A binder for this site on an IS116/IS110/IS902 transposase from Alphaproteobacteria faced a problem of mixed chemistry. The mostly helical surface set aromatic and aliphatic side chains among arginines, lysines and a glutamate, so a partner had to cover oily patches without stranding charges away from water. Every structure and every effect on binding described here was predicted by computation, not measured.

The target sequence was: MQILTFGAPTAANIGTIFAAIELSQKTWLITVHSPDQGRMSRYKLEGGDHAGLLALIAKIRVRAAQKLGSEPRVASCYEAGYDGFWLHRLLVAAGIDNLVFDPASIAVEQRARRAKTDRIDGELLLRTLMAHLRGEPRVVRIVRVPTVEQEDARRISRERDRLVTEQTAHTNRIKALLRLSGLQVGNPRRRNWLTWLEQQRDWQDQPLPPHVMAEVKREHARLMLVREQLAALEQSQDTTQASAVPARMATRREQLQRLKGVGPAFATTLAGELFYKEFRNRREVASYCGLTPSPWKSGGIDREQGISKAGNPHVRQKAIELTWLWILHQPDSALSRWFRARTLNAGKRARRIAIVALARKLIVALWRYLETGLVPEDALMKA

The starting design, a 65-residue minibinder, was: MTREEALDKLNELLFEFIMHRAENGGNDEKEKKMLKKVLKIFEKLSEDYSEPFKEFIEQLKKIYN

The predicted pose of the binder on its target:
Amino acid sequence: MQILTFGAPTAANIGTIFAAIELSQKTWLITVHSPDQGRMSRYKLEGGDHAGLLALIAKIRVRAAQKLGSEPRVASCYEAGYDGFWLHRLLVAAGIDNLVFDPASIAVEQRARRAKTDRIDGELLLRTLMAHLRGEPRVVRIVRVPTVEQEDARRISRERDRLVTEQTAHTNRIKALLRLSGLQVGNPRRRNWLTWLEQQRDWQDQPLPPHVMAEVKREHARLMLVREQLAALEQSQDTTQASAVPARMATRREQLQRLKGVGPAFATTLAGELFYKEFRNRREVASYCGLTPSPWKSGGIDREQGISKAGNPHVRQKAIELTWLWILHQPDSALSRWFRARTLNAGKRARRIAIVALARKLIVALWRYLETGLVPEDALMKA
Amino acid sequence: MTREEALDKLNELLFEFIMHRAENGGNDEKEKKMLKKVLKIFEKLSEDYSEPFKEFIEQLKKIYN
């Protein structure tokens, strides 16, 4: 449940144009309630046609103003996840009161009432927008849109994680191909590896099969490109951190590092991925991290999103890693004592549940520490 | 075994190692054996872990070498 300051009920919503925008790659569907017509209208645009969207809204606004005798407000919404936040910023710059909806706050309720649909139609989005702006409580959660700088800062860690995964995949494919001839690969990232490869013979002292050899060389070329890109990314991160890191992230990074067990790299990751955001309460923090199971994801499928209820999966793993370091470096903290008591004589499943619960408790405690200065209970600061 | 299954196994070994170290103060014979098991798999999967965590593991290697 989310407590919002947006959409307080006012008479000012009288004469407001409401628009719900369904975004897809091919098609944008706009469902509008205009006070001059008293019914819903539907419009179709090609996907990406933001100029057409603004022109459409302007036309509707002019028509309504002529009939109403005053220029109406325009309020709009769309679900987070597909197009990020550039469209929100464009709509706001055009004087449109746009809200970005957390799809998990809508989809969970709708899945309970619907047989199988994963997508909320424009009519439901529009009704949700209107209900929210009338001041009806708890109808939807509004996403806090990050600044461009905040959003961009988290790209580095996400790209690095993807490149690390690609590096591993290419290495494993090379290993598998060489095992067909009984060879061990060693480290294909070493500089003279290709020379070594060309000299190899199979267990019968025969040359490697030509198609296998060609495929290994192509995989190696891809591996070397990924390594080059990882090195460039890490170089760029070092330069950006020295000269362009937003002040809020730099302050949060310093504050986190004062805690025993939190080093510079974890502090940088958490400040850039999580704590640059303003959270209203501890549930928002935990939900963003994805540290609780989703009740509607039977079958293991998360919605396509950048900031949905599945949270930030990159932050989830790093939070668990930090939790392990916290247990080691903060053994007498209340959280570590809770964890030891919880896992005493516990089986494998209970331990997994407990580590996720500890990760959630730790992230919440760190959030409170950053917001209030309250050190997590019985935790030590660095000397 | 899939990569995900191997990561799950490594995470279980890391959990048991870290819990043992936290409870017993470190540097005993059992801890040394546990670290060897962790390191045997970790070298193959280390790139799936954050740089701060990799640095932590490298420091532990120095203690037991």

Residues numbered up to 65 belong to the binder, and all higher numbers to the target. The binder's first helix laid Leu14, Phe15, Ile18 and Met19 over a patch formed by Trp324, Ile327, Leu328 and Phe339, while Asp8, Glu12 and Glu16 paired with Arg351 or Arg352. Tyr49 and Ser50, in a loop, met Glu321. From the third helix, Pro52 rested on Ala265 and Phe266, and Phe53 and Phe56 shared Leu325. This was the initial working design, the reference that stood until a variant improved on it.

The first step, Arg3Tyr + Leu14Phe + Glu51Met, was predicted to weaken binding. Leu14 had rested against Trp324, whereas Glu51 only grazed Arg160 and Arg3 made no lasting contact. The variant could not be placed reliably on the target, so its contacts were unknown. A bulkier ring beside Trp324 or the loss of an acid near Arg160 might have been responsible.

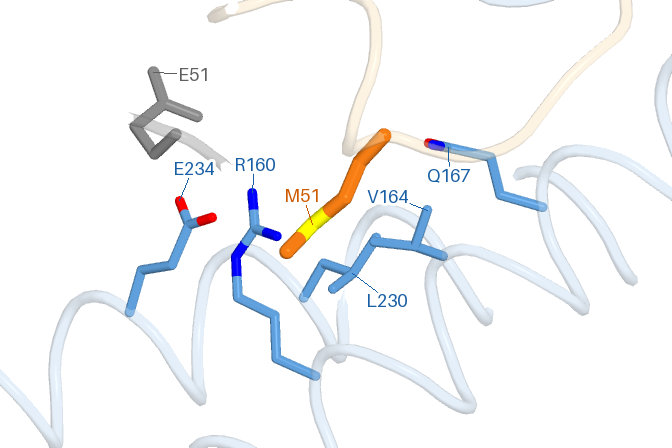
Glu51Met, overlaid on the earlier pose near Arg160, Val164 and Gln167, with the old side chain in gray, the new one in orange and target residues in blue. Only one of the repeated predictions is pictured each time, with dashes for its possible hydrogen bonds; the discussion ignores those that don't recur across predictions.

Glu12Arg + Phe15Lys + Phe56Leu was expected to hurt badly. Glu12 had formed a salt bridge with Arg351, Phe15 had lain against Phe339 and Arg351, and Phe56 had covered Leu325 and Leu328. Again no dependable pose emerged. Two new positive charges beside Lys348 and Arg351 plausibly caused repulsion, and replacing both rings also removed hydrophobic surface.

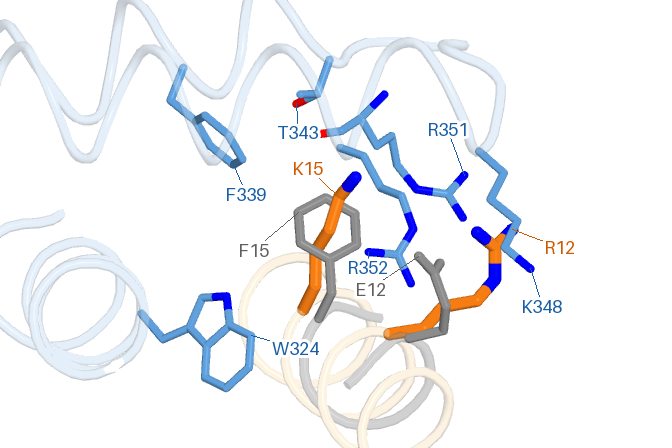
Phe15Lys and Glu12Arg, superimposed on the earlier pose beside Phe339, Lys348 and Arg351.

With Glu16Tyr + Ser50Tyr, the design was predicted to bind much more weakly. Glu16 had paired with Arg351, and Ser50 had hydrogen-bonded to Glu321 through both backbone and side chain. The variant's position was uncertain, but tyrosine could not supply the first residue's charge and may have been too large for the second residue's place.

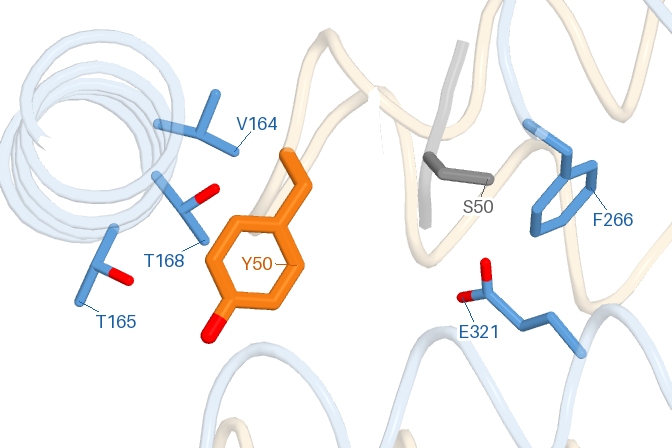
Ser50Tyr, overlaid on the earlier pose near Thr168, Phe266 and Glu321.

Next came Glu12Asp + Glu51Pro + Phe56Trp, which was predicted to be damaging. It shortened the acid facing Arg351, put proline just before Pro52, and enlarged the ring over Leu325 and Leu328. Consecutive prolines could have constrained the start of the third helix, although without a trustworthy pose that remained a guess.

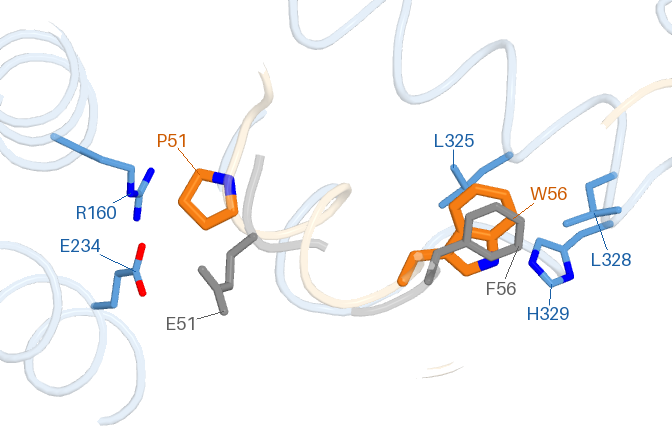
Phe56Trp and Glu51Pro, shown with Arg160, Leu325, Leu328 and His329.

Phe15Met + Ser50His was predicted to weaken binding severely, and it too yielded no reliable complex. Methionine kept position 15 hydrophobic but lacked the flat face that had met Phe339 and Arg351. Histidine, like tyrosine earlier, replaced the small hydroxyl beside Glu321 with a ring. Either mutation could have accounted for the loss.

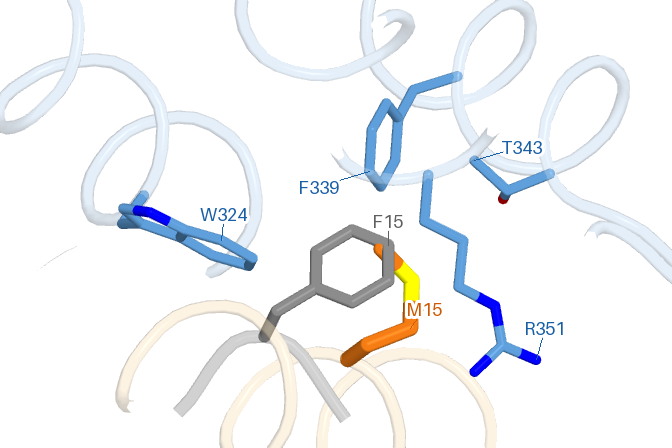
Phe15Met among Trp324, Phe339, Thr343 and Arg351.

The pair Glu12Asp + Lys54Arg was predicted to be tolerated, with essentially no change. The shorter acid still lay against Lys348 and now formed its salt bridge with that lysine instead of Arg351. Arg54, on the third helix, reached Val164, where Lys54 had made no persistent contact. The basic cluster apparently offered an acid more than one partner, but with no net gain the starting design stayed in place.

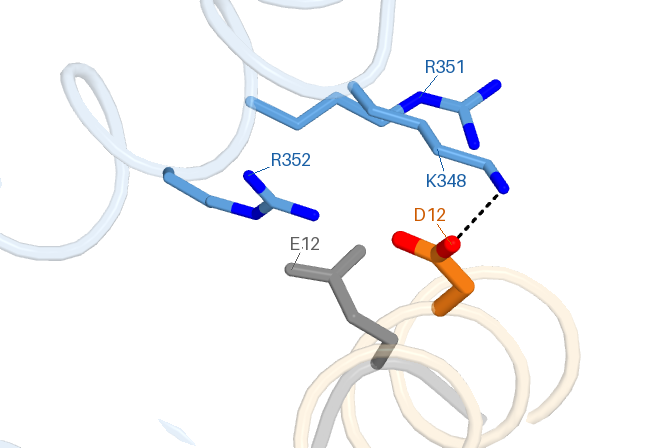
Glu12Asp beside Lys348, Arg351 and Arg352.

Ala22Ile + Ser46Tyr + Phe56Trp was predicted to strengthen binding. Ala22, on the first helix, had scarcely reached Ile327, while the branched isoleucine settled against both Ile327 and Pro331. Trp56 covered the same leucines as Phe56 had, and position 46, on the second helix, stayed off the target before and after. Broader hydrophobic coverage was a reasonable explanation, though no mutation was isolated. All three entered the working design, which also showed that Trp56 was not inherently harmful despite the fourth step.

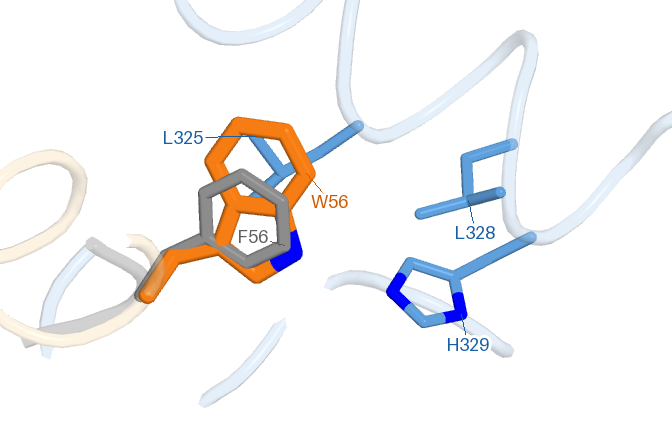
Phe56Trp next to Leu325, Leu328 and His329.

On that background, Phe15Tyr + Lys54Arg was predicted to be highly advantageous. Tyr15 kept the ring's contacts in the working design, with Trp324, Phe339, Thr343 and Arg351, and added a hydrogen bond to Thr343. Arg54 again met Val164, though it came close to the like-charged Arg160. Elsewhere, the backbone of Asp48 bonded to Gln317, Glu51 settled against Arg160, and Trp56 reached Trp324. Since Arg54 had belonged to a neutral pair earlier, the tyrosine hydroxyl seemed the likelier cause, but it was never tested alone. Both mutations were carried forward.

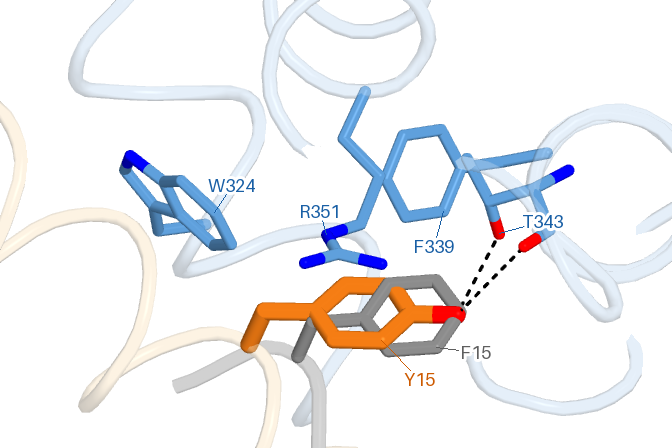
Phe15Tyr surrounded by Trp324, Phe339, Thr343 and Arg351.

Glu47Lys + Phe53Tyr was expected to hurt greatly. Glu47, on the second helix, had hydrogen-bonded to Gln167, touched Thr168 and paired with Arg189, and lysine kept none of these. Tyr53 held on to Glu321 but left Trp324 and Leu325. Although Asn11 gained a hydrogen bond to Trp324, Arg21 lost Leu328 and Trp56 lost a hydrogen bond to His329. Both the charge reversal and a hydroxyl in a largely oily setting could have unsettled the interface.

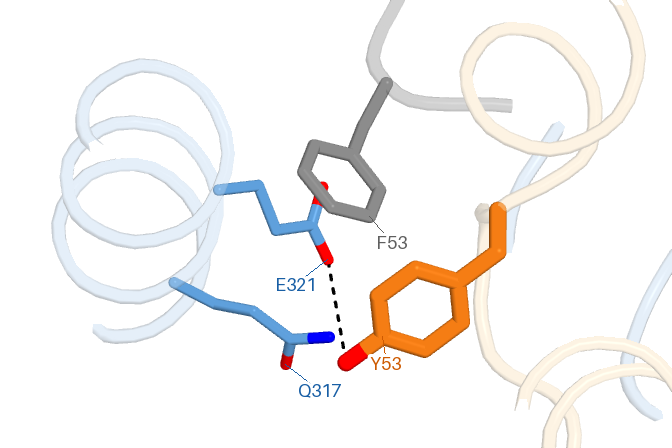
Phe53Tyr near Gln317 and Glu321, with the earlier binder overlaid on the new pose.

Leu7Arg + Glu12Asp + Glu43Asp was predicted to leave binding about the same and was not adopted. Positions 7 and 43 had no stable contact in either form. Asp12 exchanged the salt bridge to Arg351 for bridges to Lys348 and Arg352, and Asp8 leaned against Arg352, while Glu51 lost its hold on Arg160. The gains and losses may have cancelled.

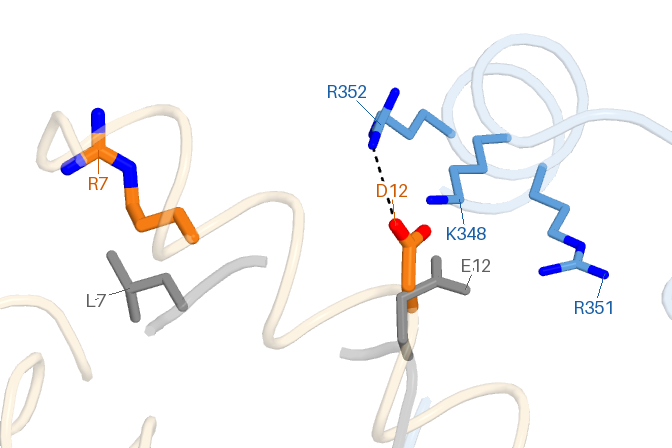
Glu12Asp and Leu7Arg, shown with Lys348, Arg351 and Arg352.

Asp8Glu + Glu12Asp was predicted to be strongly damaging. Glu8 kept the salt bridge to Arg352 and also lay against it, Asp12 paired with Lys348 and Arg352, and Glu16 picked up Arg351. These local contacts did not explain the result. Farther away, Trp56 lost its contact with Trp324 and its hydrogen bond to His329, suggesting that the binder had shifted.

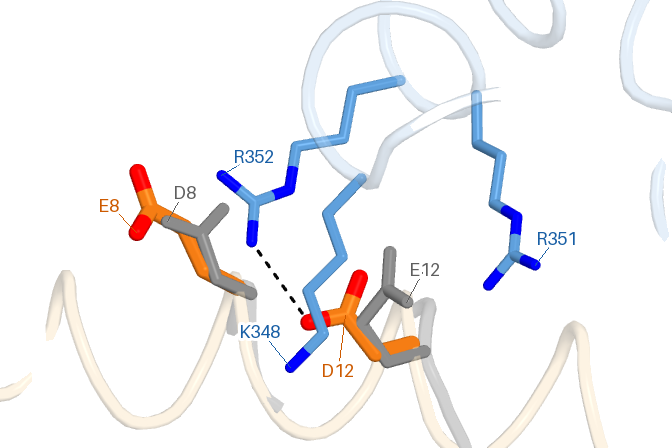
Glu12Asp and Asp8Glu facing Lys348, Arg351 and Arg352.

For Tyr49Thr + Phe53Tyr, the prediction was a large weakening of binding. Both original rings had lain against Glu321, with Phe53 also on Trp324 and Leu325, and neither replacement kept a stable contact. Asn11 again bonded to Trp324, Glu12 switched from Arg351 to Lys348, Arg21 left Leu328, and Glu47 left Thr168. The repeated withdrawal of Tyr53 from the hydrophobic patch suggested that its hydroxyl fitted poorly, though the smaller Thr49 may have shared the blame.

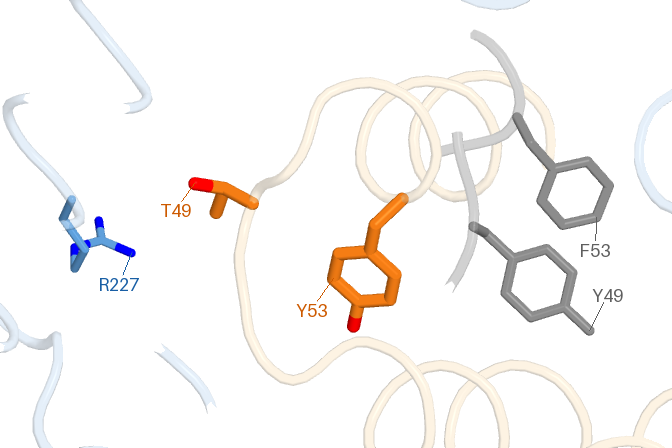
Phe53Tyr and Tyr49Thr, shown with Arg227 and with the earlier binder overlaid on the new pose.

Glu12Asp + Gly26Ala + Tyr49Phe was also expected to hurt considerably. Asp12 touched Lys348 but formed no salt bridge, Phe49 still lay on Glu321, and loop position 26 remained off the target. New contacts of Asp8 with Arg352 and Ile22 with Leu328 came with the loss of the Asp48 bond to Gln317 and of Trp56's links to Trp324 and His329. Removing a glycine may have strained its loop, or the Tyr49 hydroxyl may have mattered in a way the contacts did not reveal.

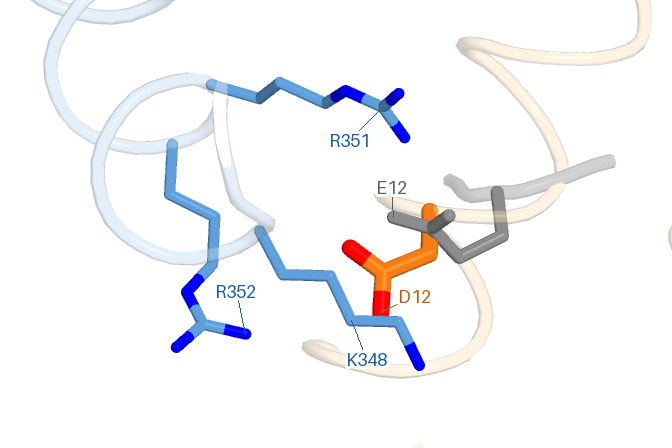
Glu12Asp alongside Lys348, Arg351 and Arg352.

The best design overall was therefore the one from the eighth step, carrying Phe15Tyr + Ala22Ile + Ser46Tyr + Lys54Arg + Phe56Trp. It had a confidently modelled interface and was predicted to bind far better than the start.

Its sequence was: MTREEALDKLNELLYEFIMHRIENGGNDEKEKKMLKKVLKIFEKLYEDYSEPFREWIEQLKKIYN

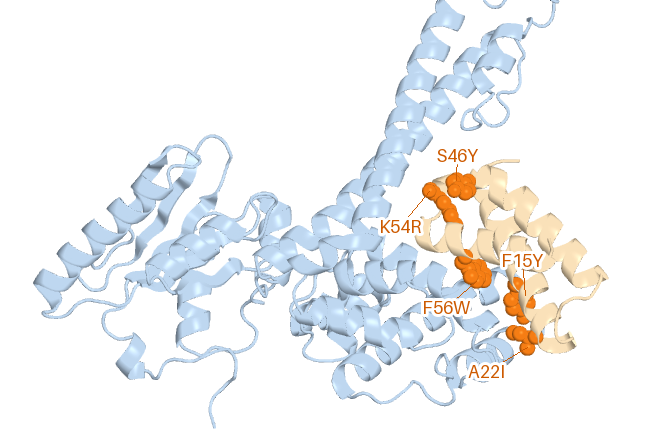
The whole final complex, with the target in pale blue, the binder in pale orange and side chains that differ from the start as orange spheres.

The predictions favored a broad hydrophobic cover over the target's Trp324, Leu325, Ile327, Leu328 and Phe339, supplied by the binder's Leu14, Ile18, Met19, Ile22, Phe53 and Trp56. Position 15 did best with tyrosine, which combined a ring with a hydrogen bond to Thr343, and Trp56 likewise added a bond to His329. Around this core, the favored design kept acids at 8 and 12 for Arg352 and Arg351, at 47 for Arg189 and at 51 for Arg160, with Tyr49 and a small Ser50 beside Glu321.

The predictions disfavored variants with positive charges at 12, 15 or 47, methionine at 15, rings at 50, tyrosine at 53 or replacements for Tyr49, and reshuffling the salt bridges brought no gain. Because every mutation was tested in combination, these preferences remained inferences about the individual positions.